# Designing a minibinder against a Streptomyces DUF4352 protein

The target was a DUF4352 domain-containing protein from Streptomyces.

Target sequence: MKAGQTVTATTEDGAAAITLLSVENTTAIGDAKADAGQQFVIYTMQVKNLGDTVWDTYWLGSPRWSGADGEAVNPVFVAGPEDPDLIPYRPFSSTPEPRPGEHVKATQVLGVPNNPGTLQFEDSEGNTQFNIAITR

Starting binder: SMRLINEAKRRVLAEHRAGPLTRREILKALRKNIQALASAANAPVRVSEAMFQRLIDKVLAGDDSDVPDNN

In silico complex, binder last:
Amino acid sequence: MKAGQTVTATTEDGAAAITLLSVENTTAIGDAKADAGQQFVIYTMQVKNLGDTVWDTYWLGSPRWSGADGEAVNPVFVAGPEDPDLIPYRPFSSTPEPRPGEHVKATQVLGVPNNPGTLQFEDSEGNTQFNIAITR
Amino acid sequence: SMRLINEAKRRVLAEHRAGPLTRREILKALRKNIQALASAANAPVRVSEAMFQRLIDKVLAGDDSDVPDNN
């Protein structure tokens, strides 16, 4: 999925509309520099609960990385950098789970290899719901 | 820094003792506390998945000893 697109994710918690509001990749956020061979990936999502029970957003903060070179790694959790343009919202772990009819917005900062690749979003049942490609 | 990470672990261990948490709930609480402590200290922190698993294991074991840097 690309910035501005909305997908419907259906899990055991029901359906939610997930809008990718922005995605950026960079080697620096202010004074915080990515480790050698690494980059920051920063994505912002809106999640609207279309169902009738509380909807689990936890897996949206924990994608897999699949490099274009074939390397799969677990992304590094990044905390502390502040930039109101790149990081307008708190991460998923600091964001309430949306109740029916509610929406939430979250920004996640992850460290990944400094190569093109894909963030792969698998729900808590292990089903792939969507991907975000990181080119360059 | 490991200081902030171990402080977050101690806070989550206190939460777990007050009301037992699952592994997933512990991970979410660790991320929340690390984010809060890193922001308050204006000190960026990076935490690998392997480090999270070690922190979770200590919380589940009730072990309040620090996780060493680069074990």
């Amino acid at each position: 999925m690309k910035a501005g697109q909305t997908v419907t994710a259906t899990t055991e918690d029901g359906a939610a509309a997930i809008t990718l509001l922005s995605v950026e990749n960079t080697t620096a956020i202010g004074d915080a520099k990515a480790d050698a061979g690494q980059q920051f990936v920063i994505y912002t999502m809106q999640v609207k609960n279309l169902g009738d029970t509380v909807w689990d957003t936890y897996w949206l903060g924990s994608p897999r990385w699949s490099g274009a070179d074939g390397e799969a790694v677990n992304p590094v959790f990044v905390a502390g950098p502040e930039d109101p343009d790149l990081i307008p919202y708190r991460p998923f772990s600091s964001t309430p789970e949306p109740r029916p009819g509610e929406h939430v917005k979250a920004t996640q900062v992850l460290g990944v290899p400094n190569n093109p690749g894909t963030l792969q979003f698998e729900d808590s049942e292990g089903n792939t719901q969507f991907n975000i490609a990181i080119t360059r | 820094s490991m200081r902030l990470i171990n402080e977050a672990k101690r806070r989550v261990l206190a939460e777990h003792r007050a009301g037992p948490l699952t592994r997933r709930e512990i991970l979410k609480a660790l991320r929340k506390n690390i984010q809060a402590l890193a922001s308050a200290a204006n000190a960026p922190v990076r935490v690998s998945e392997a480090m999270f698993q070690r922190l979770i294991d200590k919380v589940l074991a009730g072990d309040d000893s620090d996780v060493p840097d680069n074990n």

Every structure and outcome here reflects a computer prediction of the interface, and none was measured in a laboratory.

## The binder's second helix

Let's begin with R31Y. In the binder's second helix, R31 hydrogen-bonded to the target's S62 and the backbone of G61, and lay against F77. With tyrosine there, the modelled interaction became much weaker, and the starting design stayed. The ring touched the target's Y58, F77 and S93 but made neither hydrogen bond. Arginine's long reach and polar tip probably mattered more than added ring contact.

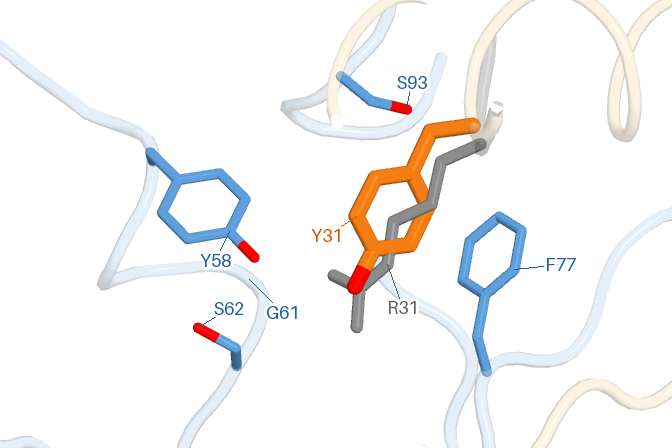
R31Y near target Y58, G61, S62, F77 and S93, with the old side chain in gray, the new one in orange and target residues in blue. In every panel, a dashed line is a polar contact in that particular model; some don't hold up in repeat predictions, and the text doesn't count them.

Further along that helix, A38F replaced an alanine that rested on the target's A79. The modelled interaction weakened sharply, so the mutation was dropped. The phenylalanine found no stable partner, although binder V45 gained contact with A79. Most likely, a spot that suited a methyl group had no room for a ring.

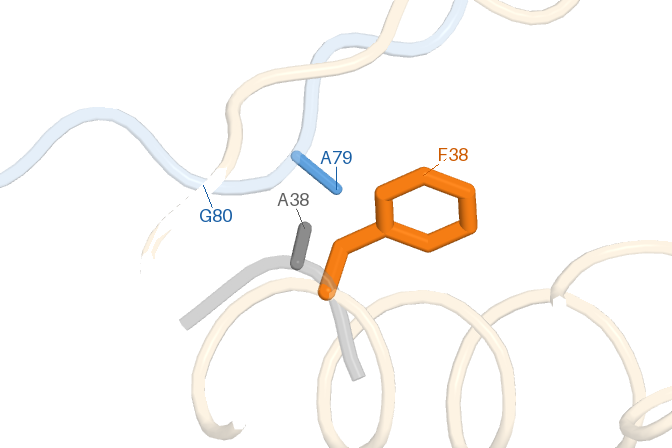
A38F beside target A79 and G80.

K28N shortened a lysine that leaned on the target's Y58 and formed a salt bridge with E97. The modelled interaction was about as strong as before, and lysine stayed. Asparagine kept Y58 and reached the target's S93, suggesting that the salt bridge was replaceable.

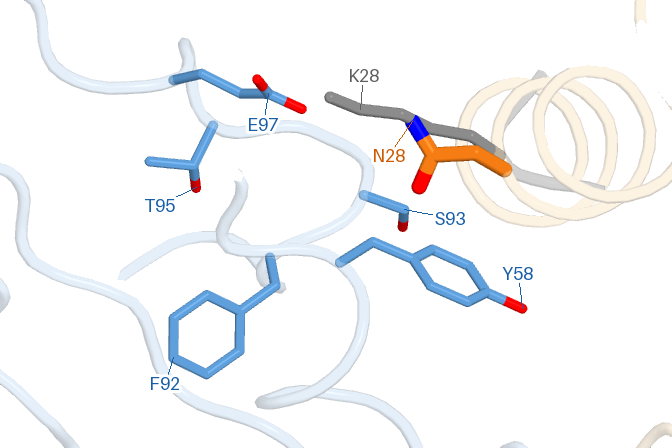
K28N with target Y58, S93 and E97.

Next door, L27M changed a leucine that also touched the target's Y58. The modelled interaction grew stronger, making this variant the best design so far. Methionine touched the same tyrosine, so the contacts alone don't explain the gain. Perhaps its flexible, unbranched chain fitted the ring more comfortably.

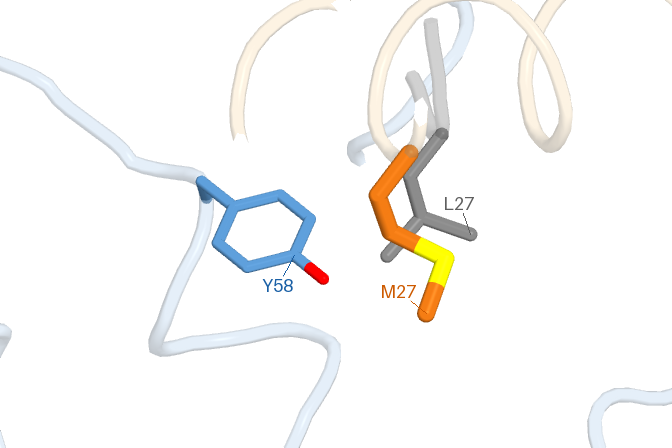
L27M next to target Y58.

## The binder's strand

Now we move to the binder's strand and R46Q. In the best design so far, R46 hydrogen-bonded to the backbone of the target's K33 and touched V76. Glutamine strengthened the modelled interaction and was carried forward with M27. It kept the hydrogen bond and settled against the target's F40 and V78, while binder P44 gained contact with G80. A shorter, uncharged side chain may have suited those hydrophobic neighbours better.

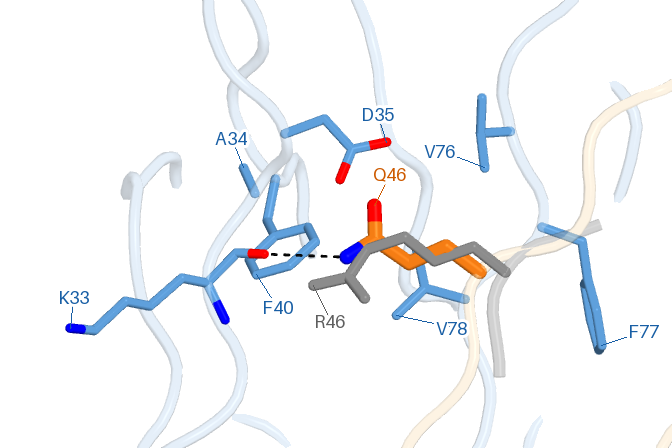
R46Q among target K33, F40, V76 and V78.

## Along the second helix

Q35N trimmed a glutamine that lay against the target's A79 and P91. This left the modelled interaction essentially unchanged, and it was not adopted. Asparagine reached both residues, so the extra length apparently added little.

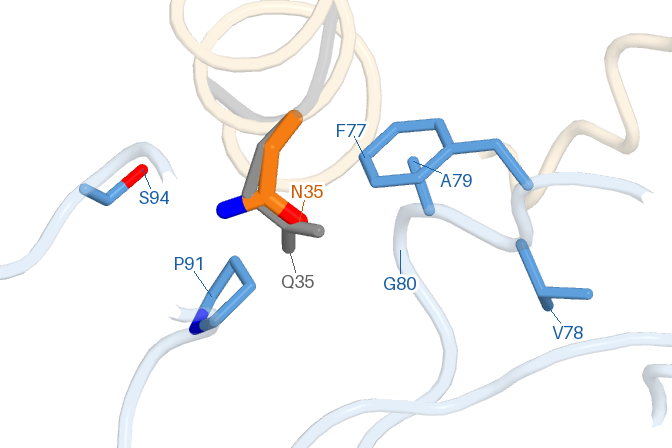
Q35N near target A79 and P91.

R24Q removed the charge from an arginine that formed a salt bridge with the target's D56. The modelled interaction held steady, and arginine remained. Glutamine lost the bridge and only grazed the target's Y58. The charge pair may have been worth little, as is common where water competes for both partners.

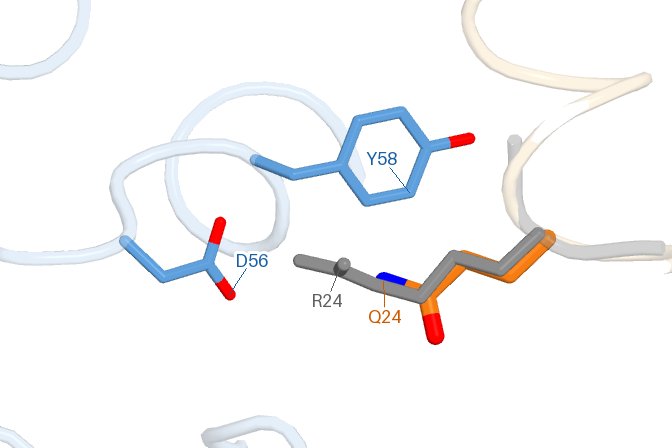
R24Q with target D56 and Y58.

## The loop before the binder's strand

In this loop, P44W exchanged a proline that touched the target's A32, G80 and P81. The modelled interaction became stronger, and the best design so far now carried M27, W44 and Q46. Look at what the tryptophan reached: it kept the proline's partners, added the target's I29, V78, A79 and I87, and hydrogen-bonded to D31. Nearby, binder Q35 and S39 gained hydrogen bonds to the backbone of the target's G80, and binder A38 came against that glycine. The indole probably filled a hydrophobic hollow that proline had left largely empty, while its NH offered a polar anchor.

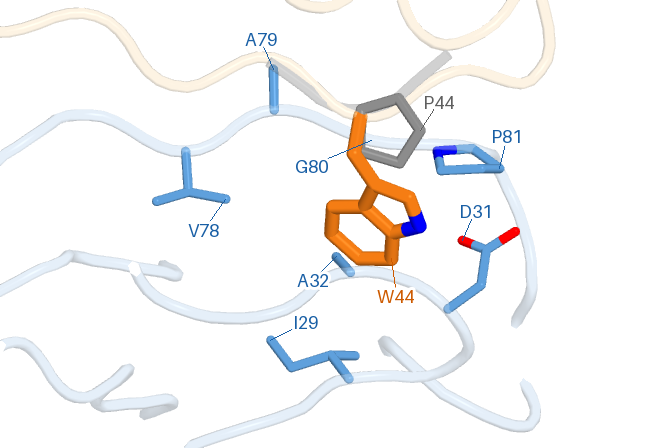
P44W among target I29, D31, A32, V78, A79, G80 and P81.

## The helix facing the target's loops

Back on the second helix, K32S replaced a lysine that only brushed the target's S93 and S94. There was no real change in the modelled interaction, so lysine stayed. Serine was just as loosely engaged, as we might expect at the rim of an interface.

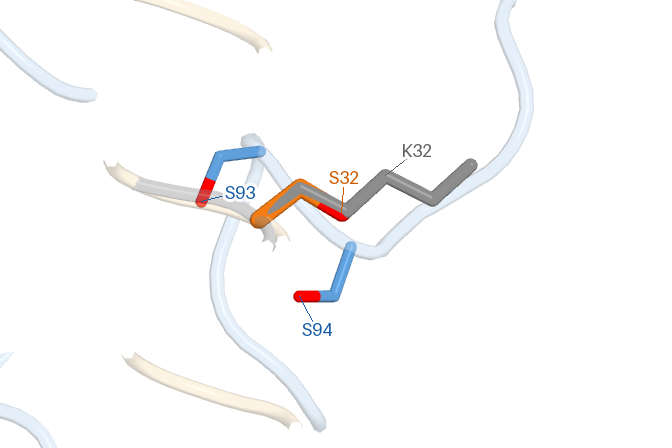
K32S near target S93 and S94.

Q35F put a ring where glutamine touched the target's A79 and P91 and hydrogen-bonded to the G80 backbone. The modelled interaction came out level, and the variant was set aside. Phenylalanine lay against the target's A79, R90 and P91, and binder R31 gained contact with S93. However, the glutamine's hydrogen bond went, binder A38 and S39 lost G80, and S39 also lost E82. Gains and losses plausibly cancelled.

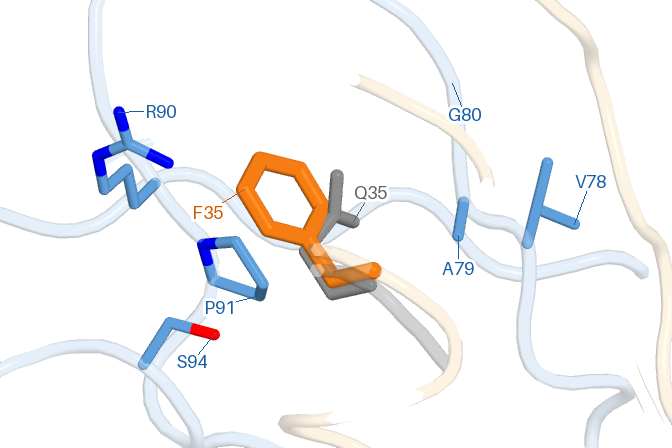
Q35F with target A79, G80, R90 and P91.

R31Y was then tested in the best design so far, where arginine still hydrogen-bonded to the target's G61 backbone and S62 and touched F77. The modelled interaction weakened, and arginine was retained. As before, tyrosine traded the hydrogen bonds for contact with the target's Y58 and S93 while keeping F77. A loss in both backgrounds strengthens the case that those bonds mattered.

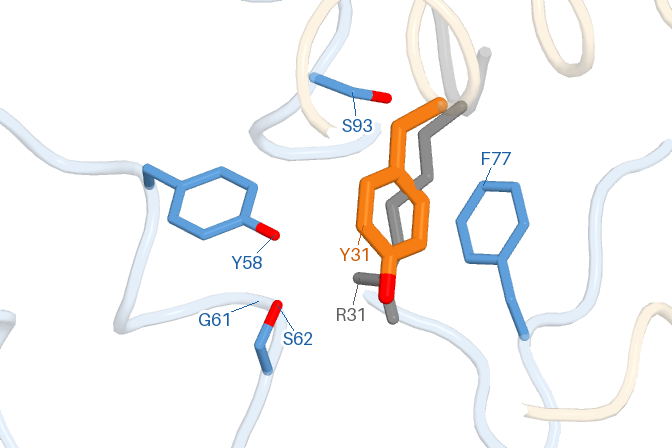
R31Y among target Y58, G61, S62, F77 and S93.

K32I offered a hydrophobic side chain in place of the lysine skimming the target's S93 and S94. The modelled interaction was neither stronger nor weaker, and the mutation was not kept. Isoleucine did settle against S93, but a small polar serine presumably offered little hydrophobic surface to bury.

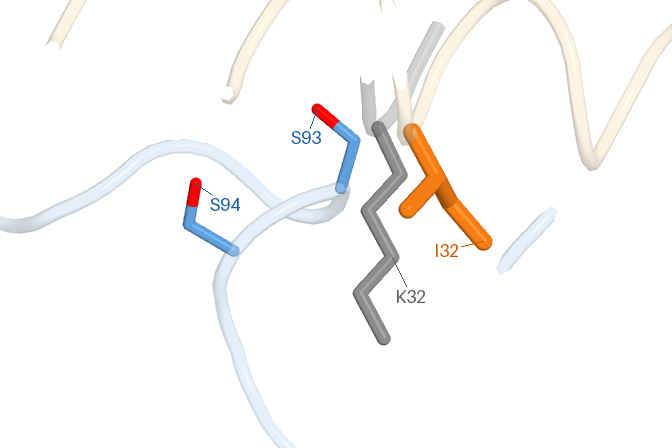
K32I beside target S93 and S94.

## The edges of the interface

In the binder's loop, A43M lengthened an alanine that made only glancing contact with the target's A79, G80 and P81. The modelled interaction stayed much the same, and alanine remained. Methionine made the same faint contacts, so its added length seemingly found nothing to fill.

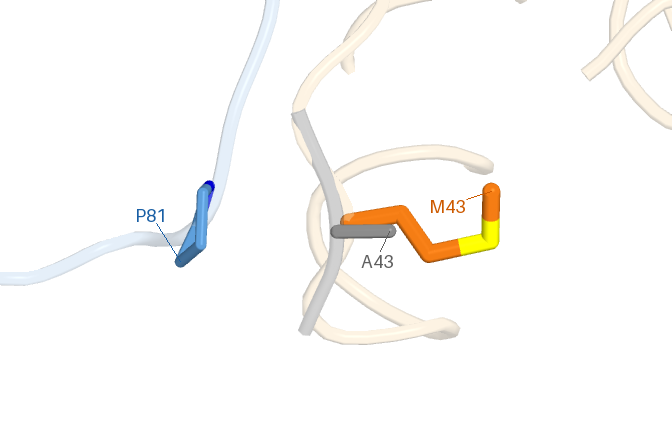
A43M near target P81.

A43S gave that same lightly engaged alanine a hydroxyl group. Again the modelled interaction hardly moved, and nothing was carried forward. Serine still only skimmed the target. Binder Q35 gained a hydrogen bond to the target's E82, while S39 lost its bond to G80 and W44 lost I87, shifts that may have offset one another.

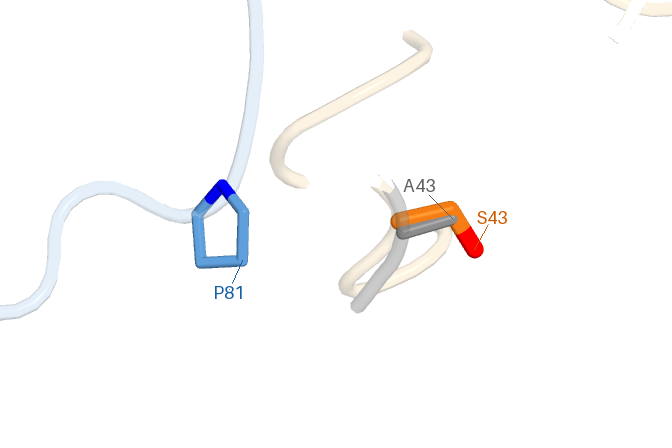
A43S near target P81.

On the second helix, R24E reversed the charge of the arginine that paired with the target's D56 and touched Y58. Even so, the modelled interaction kept about the same strength, and arginine stayed. Glutamate made no lasting contact. Together with R24Q, this suggests that the position contributed little.

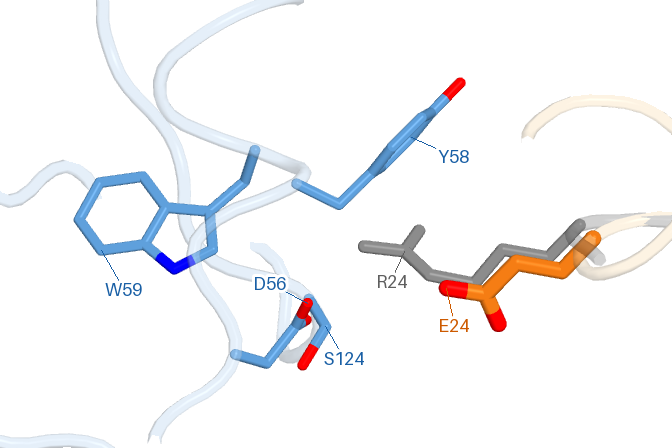
R24E with target D56, Y58, W59 and S124.

Returning to the loop, N42S shortened an asparagine resting on the target's P81. It made no appreciable difference to the modelled interaction and was left behind. Serine only brushed the proline, so that contact was probably minor.

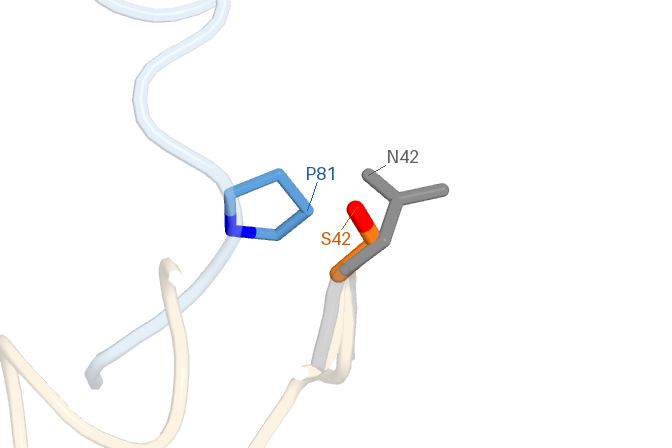
N42S beside target P81.

A43H placed an imidazole where alanine grazed the target's A79, G80 and P81. The modelled interaction remained comparable, and alanine was kept. Histidine engaged no more closely. The neighbours shifted as they had with serine, and binder Q46 also lost the target's V78. Side chains at position 43 seemed to lie mostly outside the interface.

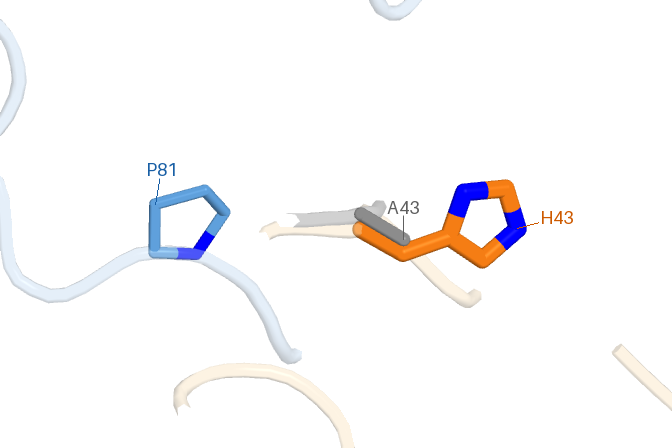
A43H near target P81.

## The strand beside the target's F40

Q46H replaced the glutamine that hydrogen-bonded to the target's K33 backbone and touched F40 and V78. The modelled interaction was effectively unchanged, so glutamine stayed. Histidine kept F40 and V78 but lost the hydrogen bond, and binder W44 lost the target's I87. Fitting against F40 and V78 therefore seemed more important here than bonding to K33.

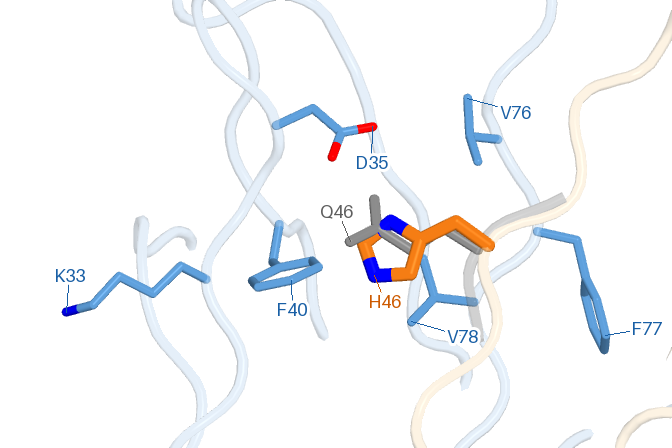
Q46H among target K33, F40, V76 and V78.

## What this target wants

The best design overall combined L27M, P44W and R46Q. Its modelled interaction was much stronger than the starting design's, and its interface was predicted with confidence.

Final binder: SMRLINEAKRRVLAEHRAGPLTRREIMKALRKNIQALASAANAWVQVSEAMFQRLIDKVLAGDDSDVPDNN

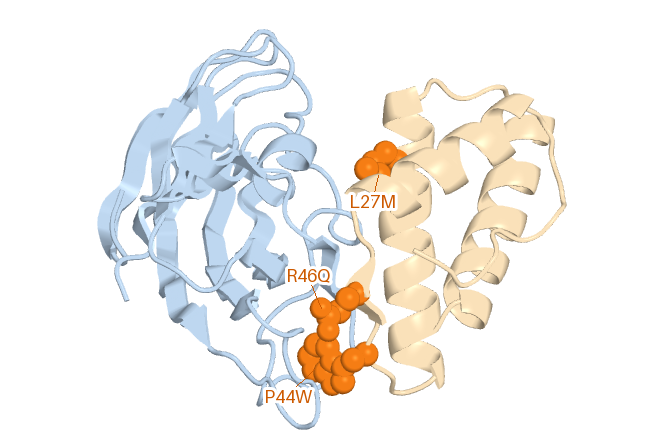
The final complex, with the target in pale blue, the binder in pale orange and the side chains that differ from the start as orange spheres.

The predicted interface centred on the target's strand from F77 to A79. Binder V45 and V47 paired with it through backbone hydrogen bonds, and binder I34 and F52 lay against F77, although none of these four was mutated.

Around that core, the predictions favored arginine at binder position 31, reaching the target's G61 and S62, and a small residue at 38, against A79. They favored tryptophan at 44, between the target's I29, V78 and I87, and a medium-sized, largely neutral side chain at 46, glutamine or histidine, beside F40 and V78. Methionine was preferred to leucine at 27, though its contact with the target's Y58 was not among those seen in the final model.

Binder positions 24, 28, 32, 35, 42 and 43 tolerated every substitution tried, with no predicted gain, even when a salt bridge was lost. What the predictions argued against was giving up the hydrogen bonds of R31 for a tyrosine ring, or crowding position 38 with a bulky side chain.